Substitutions in a minibinder against a Thioalkalivibrio HupH domain protein

A tyrosine on a beta strand, flanked by aliphatic side chains, marked the binding site on the target, the HupH hydrogenase expression protein C-terminal domain-containing protein from Thioalkalivibrio. All structures and binding effects described here were computed, and none was measured.

Target sequence: MSGLDGIPVRIEAPEFDGEDVITGMADALLREIHAHLVNLHERSESHTIDLKGLPLTEADRRQLREALGRGEVSMTVEAAGPTEAYETAYGGVWWIDYQNLLGSTALTHIEIARVPAIAPTHPEDIADALERLGEALNDRKPQTDNPPPD

Starting binder, 66 residues: SYDDYLLSKEQLEETLARLESMEPTEDVRGLILGIKEGIKMYESGRVKFRQIVILGIMINSFFKSQ

In silico complex, binder last:
């Protein structure tokens, strides 16, 4: 009782940007990621941590990114605004930066999964490719040594 | 497949109406513009359906953070 009450805790709040403060959120998130990796490994359960709703400073975000590191796999959705995803140094843990088409909003996910949700081709895009490739083939002149069939 | 887009468009338009009734923060304005331009760009062939999926992810993130 008395010893803990007697410890002076100097909480100094100088004039500095609060975004330079390390709050411990990165350590907490790393522990959460580990728990989700257990679920992925044992039960094939994926999970997404959305950083937008969390009280992360820029220092916390940088600490987390540096701790996760970078692996060998990355991908980019190049449309009007790039979405960039990469696997961290920990297999199954993905860092994903979503950009909207106008570049006015950024969103970061940590996704614990075998494949990030944005990577598979949507059935609508497959259907479009079938139609467009089929039309392209209809426009090509046959190149063969044999005459075309009737 | 186009039926799937029409359902997605209906959901986006419903979301748009909801956003337009809210306080016009920067995030709300960005989502409104993103929905309008996303529909326009997809219908004109400038982007793939994957961009509609990305827009949905961003919308879900916004409402979860409220």
């Amino acid at each position: 009782m008395s010893g803990l009450d007697g410890i002076p805790v100097r909480i100094e709040a100088p004039e500095f940007d609060g975004e330079d403060v390390i709050t411990g959120m990165a350590d907490a998130l790393l522990r959460e990621i580990h728990a989700h990796l257990v679920n992925l490994h044992e039960r094939s359960e994926s999970h997404t941590i959305d950083l937008k709703g969390l009280p992360l400073t820029e220092a916390d975000r940088r600490q987390l990114r540096e701790a996760l590191g970078r692996g060998e796999v990355s991908m980019t959705v190049e449309a009007a605004g790039p979405t960039e995803a990469y696997e961290t140094a920990y297999g199954g843990v993905w860092w994903i930066d979503y950009q909207n088409l106008l570049g006015s909003t950024a969103l970061t996910h940590i996704e614990i999964a075998r494949v990030p949700a944005i990577a598979p081709t949507h059935p609508e895009d497959i259907a479009d490719a079938l139609e467009r490739l089929g039309e392209a083939l209809n426009d090509r002149k046959p190149q063969t040594d044999n005459p075309p069939p009737d | 497949s186009y039926d799937d887009y029409l359902l997605s468009k209906e959901q986006l338009e419903e979301t748009l109406a909801r956003l337009e009734s809210m306080e016009p923060t920067e995030d709300v304005r960005g989502l409104i513009l993103g929905i309008k331009e996303g529909i326009k760009m997809y219908e004109s062939g400038r982007v793939k359906f994957r961009q509609i999926v990305i827009l949905g992810i961003m919308i879900n993130s916004f409402f979860k953070s409220q």

In the starting model, that tyrosine, Tyr98, lay against Ile54, Ile57 and Met58 of the binder's third helix. On the same helix, Phe49 met target His122 and Glu124, Arg50 hydrogen-bonded to the backbone of target Ile118, Ala119 and Pro120, and Ser61 hydrogen-bonded to target Asp50. From the second helix, Asp27 formed a salt bridge with target Lys52. Each variant below carried substitutions in the binder, made on the running best.

When Gly30Asp was introduced, predicted binding held about steady. This second-helix position had lacked a stable contact and now made a backbone hydrogen bond to target Asn100. The binder shifted, gaining contact with target Leu101 while its Leu33 left target Leu102, so gains and losses may have cancelled. The starting design remained the running best.

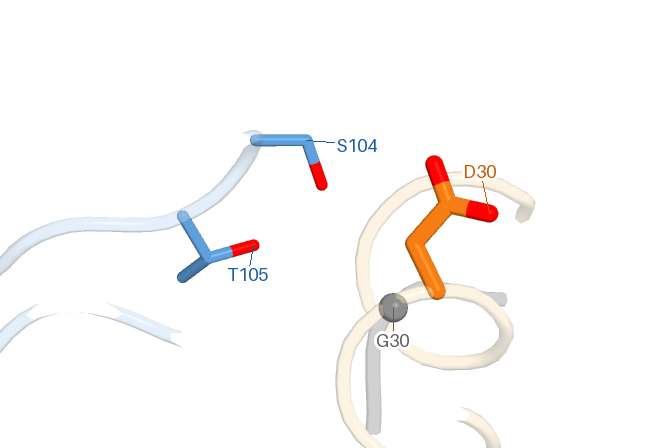
Gly30Asp is shown near target Ser104 and Thr105, with the old side chain in gray, the new one in orange and target residues in blue. These views use one predicted model apiece and draw its polar contacts as dashes; the text follows the consensus of the predictions, so the two can differ.

With Ile54Val, modelled binding to the target got better. Isoleucine had rested against target Val77 and Tyr98, whereas valine, one carbon smaller, met Ala79 and Tyr98. Binder Tyr2, Glu26 and Arg29 also gained contacts with target His122, Ser104 and Leu102, respectively. The shorter side chain may have let the binder settle more comfortably over this hydrophobic surface. The variant became the running best.

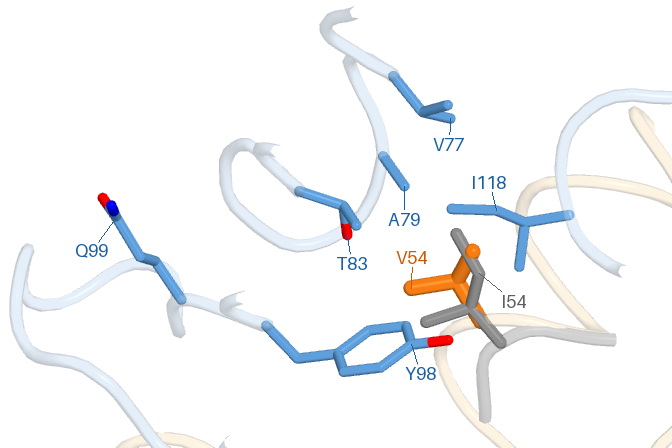
Ile54Val is shown among target Val77, Ala79, Thr83 and Tyr98.

The variant carrying Glu26Leu and Ser61Gln had lower predicted affinity than the running best. Leu26 exchanged a hydrogen bond to target Ser104 for nonpolar contact with Leu102 and Ser104. Gln61 stayed against target Leu107 but lacked the serine's bond to Asp50. Polar contacts were thus lost on both helices, although the cost could not be assigned to either substitution.

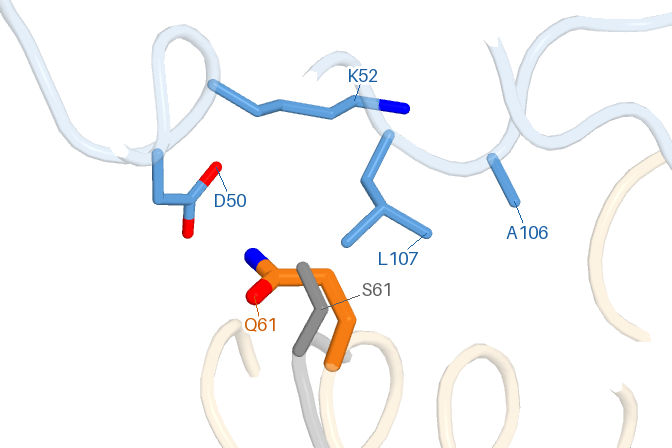
Ser61Gln is shown beside target Asp50, Lys52 and Leu107.

Introducing Phe62Ile gave looser computed binding. The third-helix phenylalanine had only grazed target Lys52, and isoleucine made no lasting contact. The binder moved, and its Tyr2, Glu26 and Arg29 lost their contacts with target Ala117, Ser104 and Leu102. The aromatic ring may therefore have supported the binder's shape or orientation from the edge of the interface.

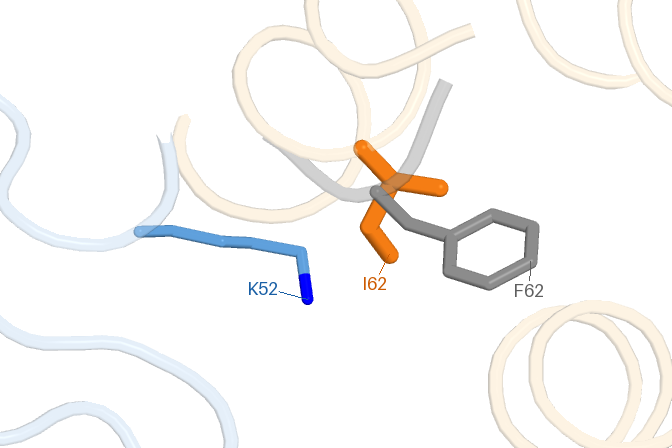
Phe62Ile is shown near target Lys52.

When it came to Ser61Ala with Ser65Gln, predicted binding got worse. Alanine kept the contact with target Leu107 but had no hydroxyl to offer Asp50. Gln65, near the end of the third helix, lay against target Lys52 as serine had. A new salt bridge between binder Arg46 and target Asp128 did not offset the decline, which could have come from either substitution.

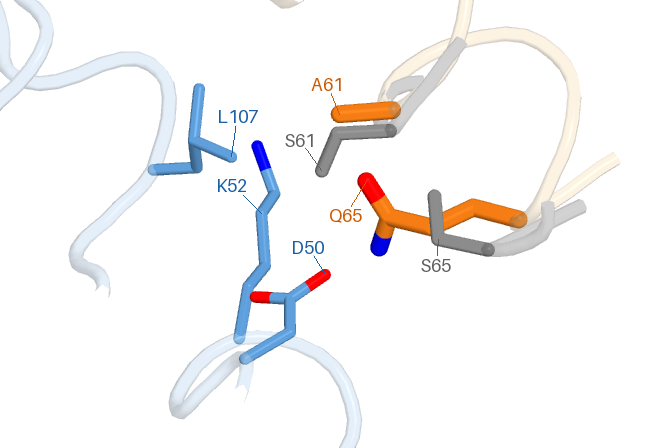
Ser61Ala and Ser65Gln are shown with target Asp50, Lys52 and Leu107.

For the variant with Val47His and Val54Tyr, modelled affinity decreased relative to the running best. In the binder's loop, position 47 lost a faint contact with target Asp125. Tyr54 reached beyond target Ala79 and Tyr98 to Ala80 and Thr83, and hydrogen-bonded to Thr83 and the Gln99 backbone, while binder Tyr2 left target His122. The large ring may have disturbed the overall fit despite its added contacts, though the histidine could also have contributed.

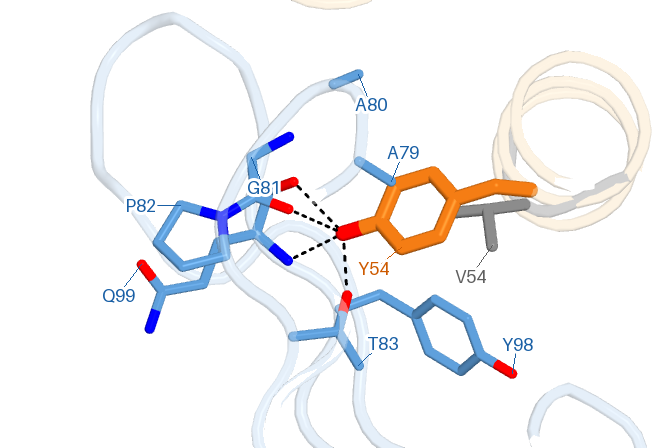
Val54Tyr is shown among target Ala79, Ala80, Thr83, Tyr98 and Gln99.

When Gly30Glu and Phe49Arg were introduced together, predicted binding was far looser. Glu30 pressed against target Leu102, which glycine had only brushed, and Arg49 kept the phenylalanine's contacts with target His122, Glu124 and Asp125. The visible losses lay along the second helix, where Glu26, Asp27 and Arg29 parted from target Ser104, Lys52 and Leu102. That pattern suggested crowding by the nearby glutamate, without excluding a cost from the arginine.

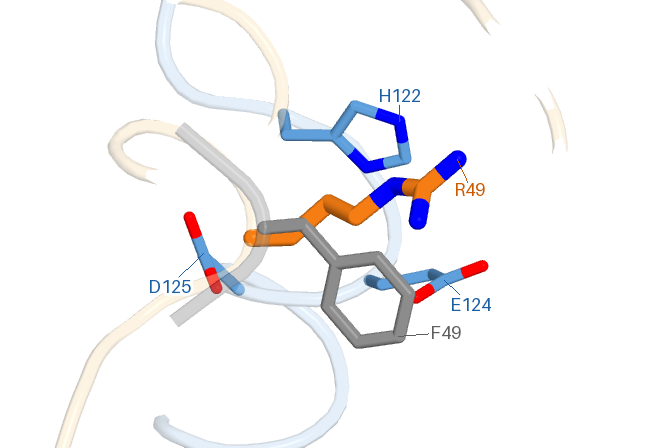
Phe49Arg is shown beside target His122, Glu124 and Asp125.

With Glu37Ile and Ser61Tyr, computed binding stayed about where it was. On the second helix, Ile37 retained only a trace of the glutamate's contact with target Leu101. Tyr61 gave up the hydrogen bond to target Asp50 but spread across Asp50, Leu107 and His109, and this broader contact may have compensated. Neither substitution was carried forward.

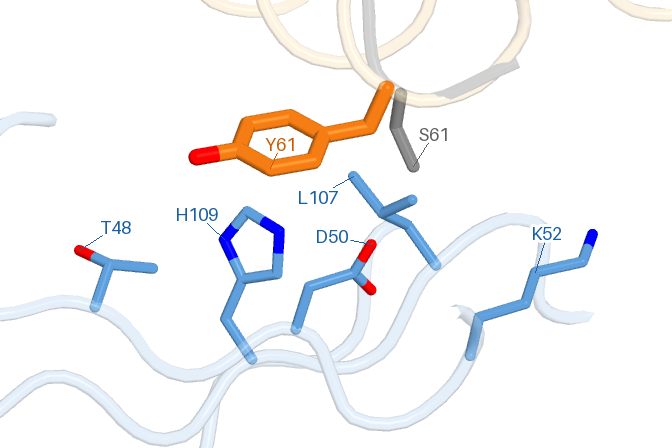
Ser61Tyr is shown with target Asp50, Lys52, Leu107 and His109.

The variant combining Gly34Leu and Val54Leu fell below the running best in predicted affinity. Leu34, on the second helix, leaned on target Ala80 and Leu101, which glycine had scarcely reached. Leu54 kept target Tyr98 but traded Ala79 for Val77, Thr83 and Ile118. Added contact again brought no benefit, perhaps because one or both positions had little room to spare.

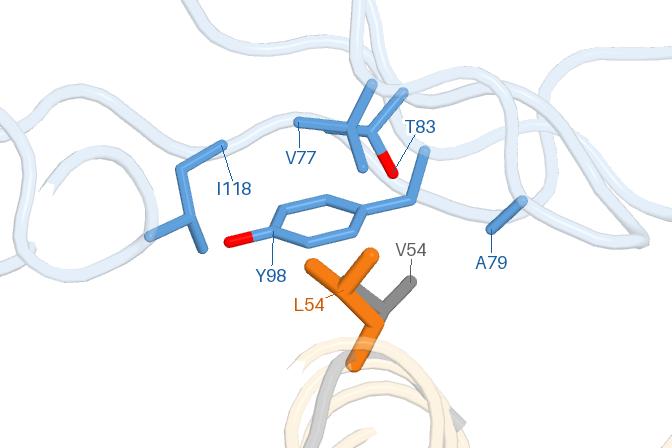
Val54Leu is shown among target Val77, Ala79, Thr83, Tyr98 and Ile118.

Introducing Leu33Met and Lys48Glu left modelled binding essentially steady. Methionine covered target Leu101 and Leu102 as leucine had, consistent with a patch that accepted either hydrophobic side chain. Loop position 48 only skimmed target Asp125 before and after, which may explain why the charge reversal was tolerated. The running best was unchanged.

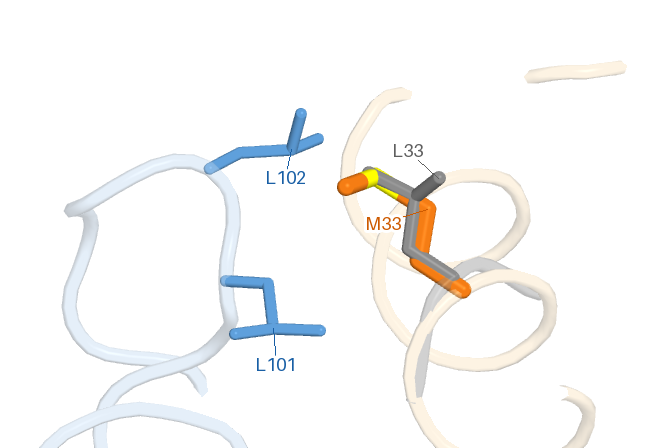
Leu33Met is shown against target Leu101 and Leu102.

In the case of Tyr2Thr, predicted binding got much worse. The tyrosine, in the binder's N-terminal loop, had lain against target Ala117 and His122, whereas threonine found no stable partner. The binder changed position, and its second helix lost contacts with target Leu101, Leu102 and Ser104. The long aromatic side chain probably helped to anchor the whole arrangement.

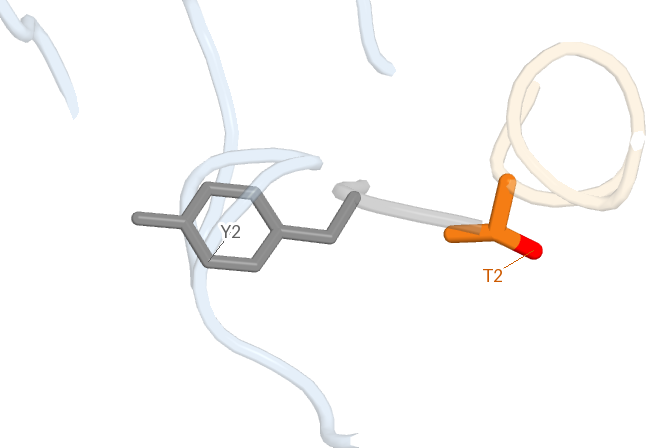
Tyr2Thr is shown with the old binder laid onto the new pose and no target residue close enough to be drawn.

The Gly34Gln variant showed reduced computed affinity relative to the running best. Where glycine had made only glancing contact, glutamine hydrogen-bonded to the backbone of target Ala80 and Gln99 and touched Asn100 and Leu101. The binder shifted, however, and its Tyr2, Glu26 and Asp27 lost their interactions with target His122, Ser104 and Lys52. In keeping with the earlier leucine variant, this suggested that glycine allowed the helix to approach the target closely.

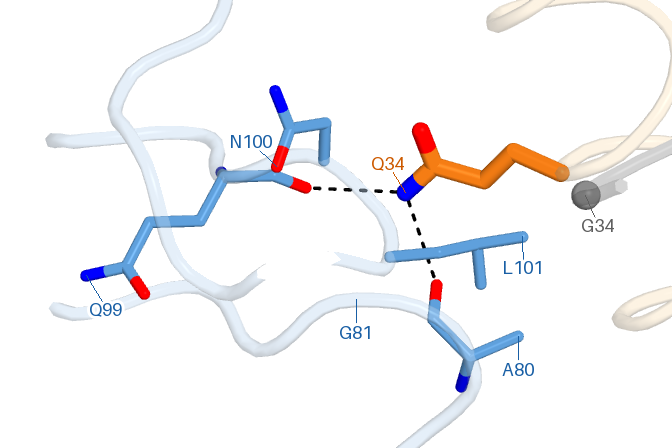
Gly34Gln is shown with target Ala80, Gln99, Asn100 and Leu101.

When Phe49Trp was introduced, predicted binding remained about the same. Tryptophan preserved the contacts with target His122 and Glu124 and the backbone hydrogen bond to Asp125, and now also rested against Asp125. The site appeared to have space for a larger ring without rewarding it, and the substitution was not retained.

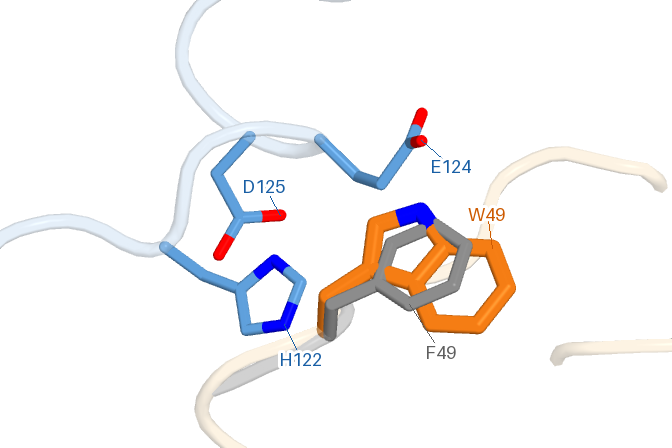
Phe49Trp is shown beside target His122, Glu124 and Asp125.

As for Leu6Ala with Ser61Leu, modelled binding got far worse. Position 6, in the N-terminal loop, lost a marginal contact with target His122. Leu61 met target Leu107 and His109 but could not hydrogen-bond to Asp50, and binder Met58 and Ser65 lost touch with target Leu107 and Lys52. Leucine may have fitted poorly beside the charged Asp50 and Lys52, although its effect was not separated from that of Ala6.

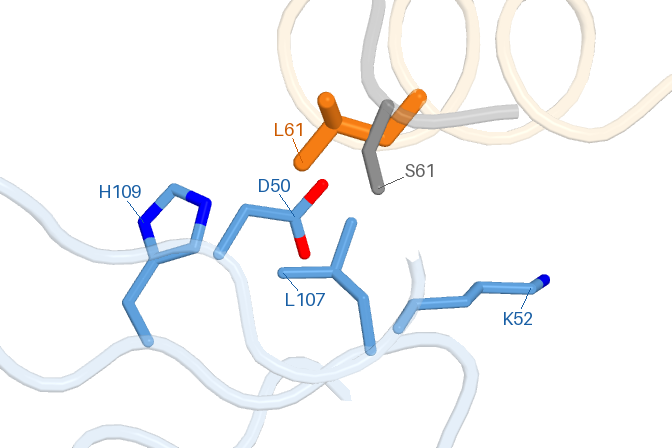
Ser61Leu is shown with target Asp50, Lys52, Leu107 and His109.

The variant with Glu26Leu and Lys48Leu roughly matched the running best in predicted affinity and was not kept. Leu26 again replaced the hydrogen bond to target Ser104 with contact against Leu102 and Ser104, while Leu48 remained at the fringe of target Asp125. This tolerance suggested that Ser61Gln had been the costlier partner in the earlier pairing with Glu26Leu.

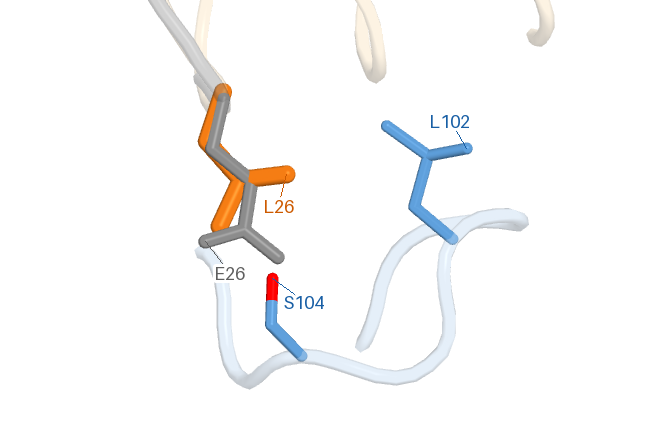
Glu26Leu is shown near target Leu102 and Ser104.

Introducing Ser61Met produced much looser computed binding. Like leucine, methionine lay against target Leu107 and His109 without bonding to Asp50, and binder Ser65 lost target Lys52. Binder Tyr2 also left target His122. Here the decline belonged to position 61 alone. Because the tyrosine variant had been tolerated, neither bulk nor the missing bond fully explained it, and a poor fit of long nonaromatic side chains seemed more plausible.

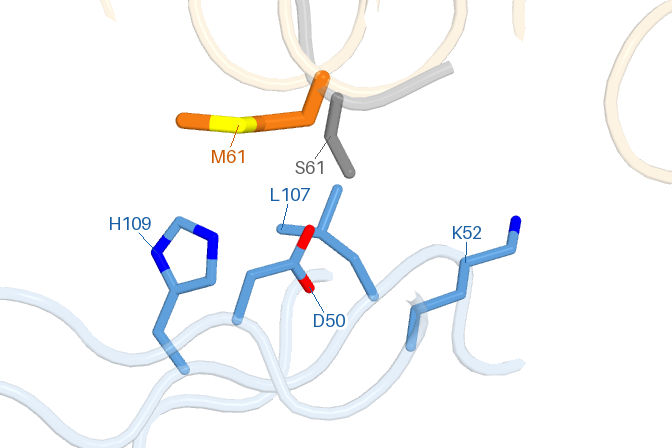
Ser61Met is shown with target Asp50, Lys52, Leu107 and His109.

With Phe49His and Ser61Gly, predicted binding to the target got better. Histidine kept the phenylalanine's contacts, lay against target Asp125 and added a hydrogen bond to it, as a ring with a polar nitrogen can beside a carboxylate. Gly61 lost the bond to target Asp50 and only brushed Asp50, Lys52 and Leu107, while binder Met58 moved from target Leu107 to Tyr98. The gain could have come from the new hydrogen bond, the space freed at position 61, or both. Both substitutions were carried forward.

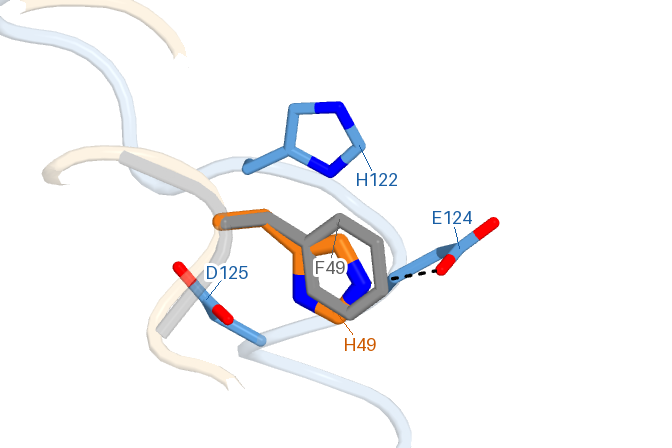
Phe49His is shown beside target His122, Glu124 and Asp125.

The best design overall therefore carried Phe49His, Ile54Val and Ser61Gly. It was predicted to bind far better than the starting design, and its interface was modelled with confidence.

Final binder: SYDDYLLSKEQLEETLARLESMEPTEDVRGLILGIKEGIKMYESGRVKHRQIVVLGIMINGFFKSQ

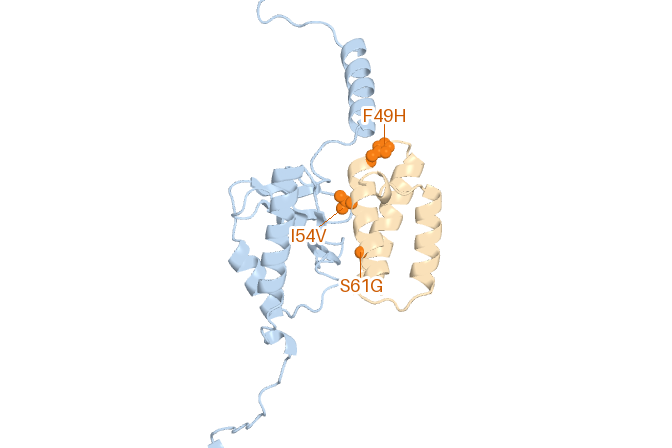
The whole final complex is shown with the target in pale blue, the binder in pale orange and the side chains that differ from the start as orange spheres.

Taken together, the predictions favored a binder whose third helix covered target Tyr98 with hydrophobic side chains at positions 54, 57 and 58, with compact valine faring best at 54. Binder Arg50, bonded to the target loop from Ile118 to Thr121, and binder Asp27, paired with target Lys52, supplied polar contacts, though neither was varied. Position 49 accepted aromatic rings, and the best result paired histidine there, hydrogen-bonded to target Asp125, with glycine at 61. Around this core, the models favored keeping the aromatic Tyr2 and Phe62, glycine at 34, and leucine or methionine at 33 against target Leu101 and Leu102. Binder positions 26 and 48 appeared more permissive.

The predictions disfavored replacing Tyr2 with a short side chain, placing methionine at 61 and adding bulk at 34. On the weaker evidence of paired substitutions, they also disfavored leucine or glutamine at 61, leucine or tyrosine at 54, Ala61 with Gln65, and Glu30 with Arg49. Larger side chains often added local contacts while costing others elsewhere, and predicted binding was best when the N-terminal loop and both contacting helices stayed engaged together.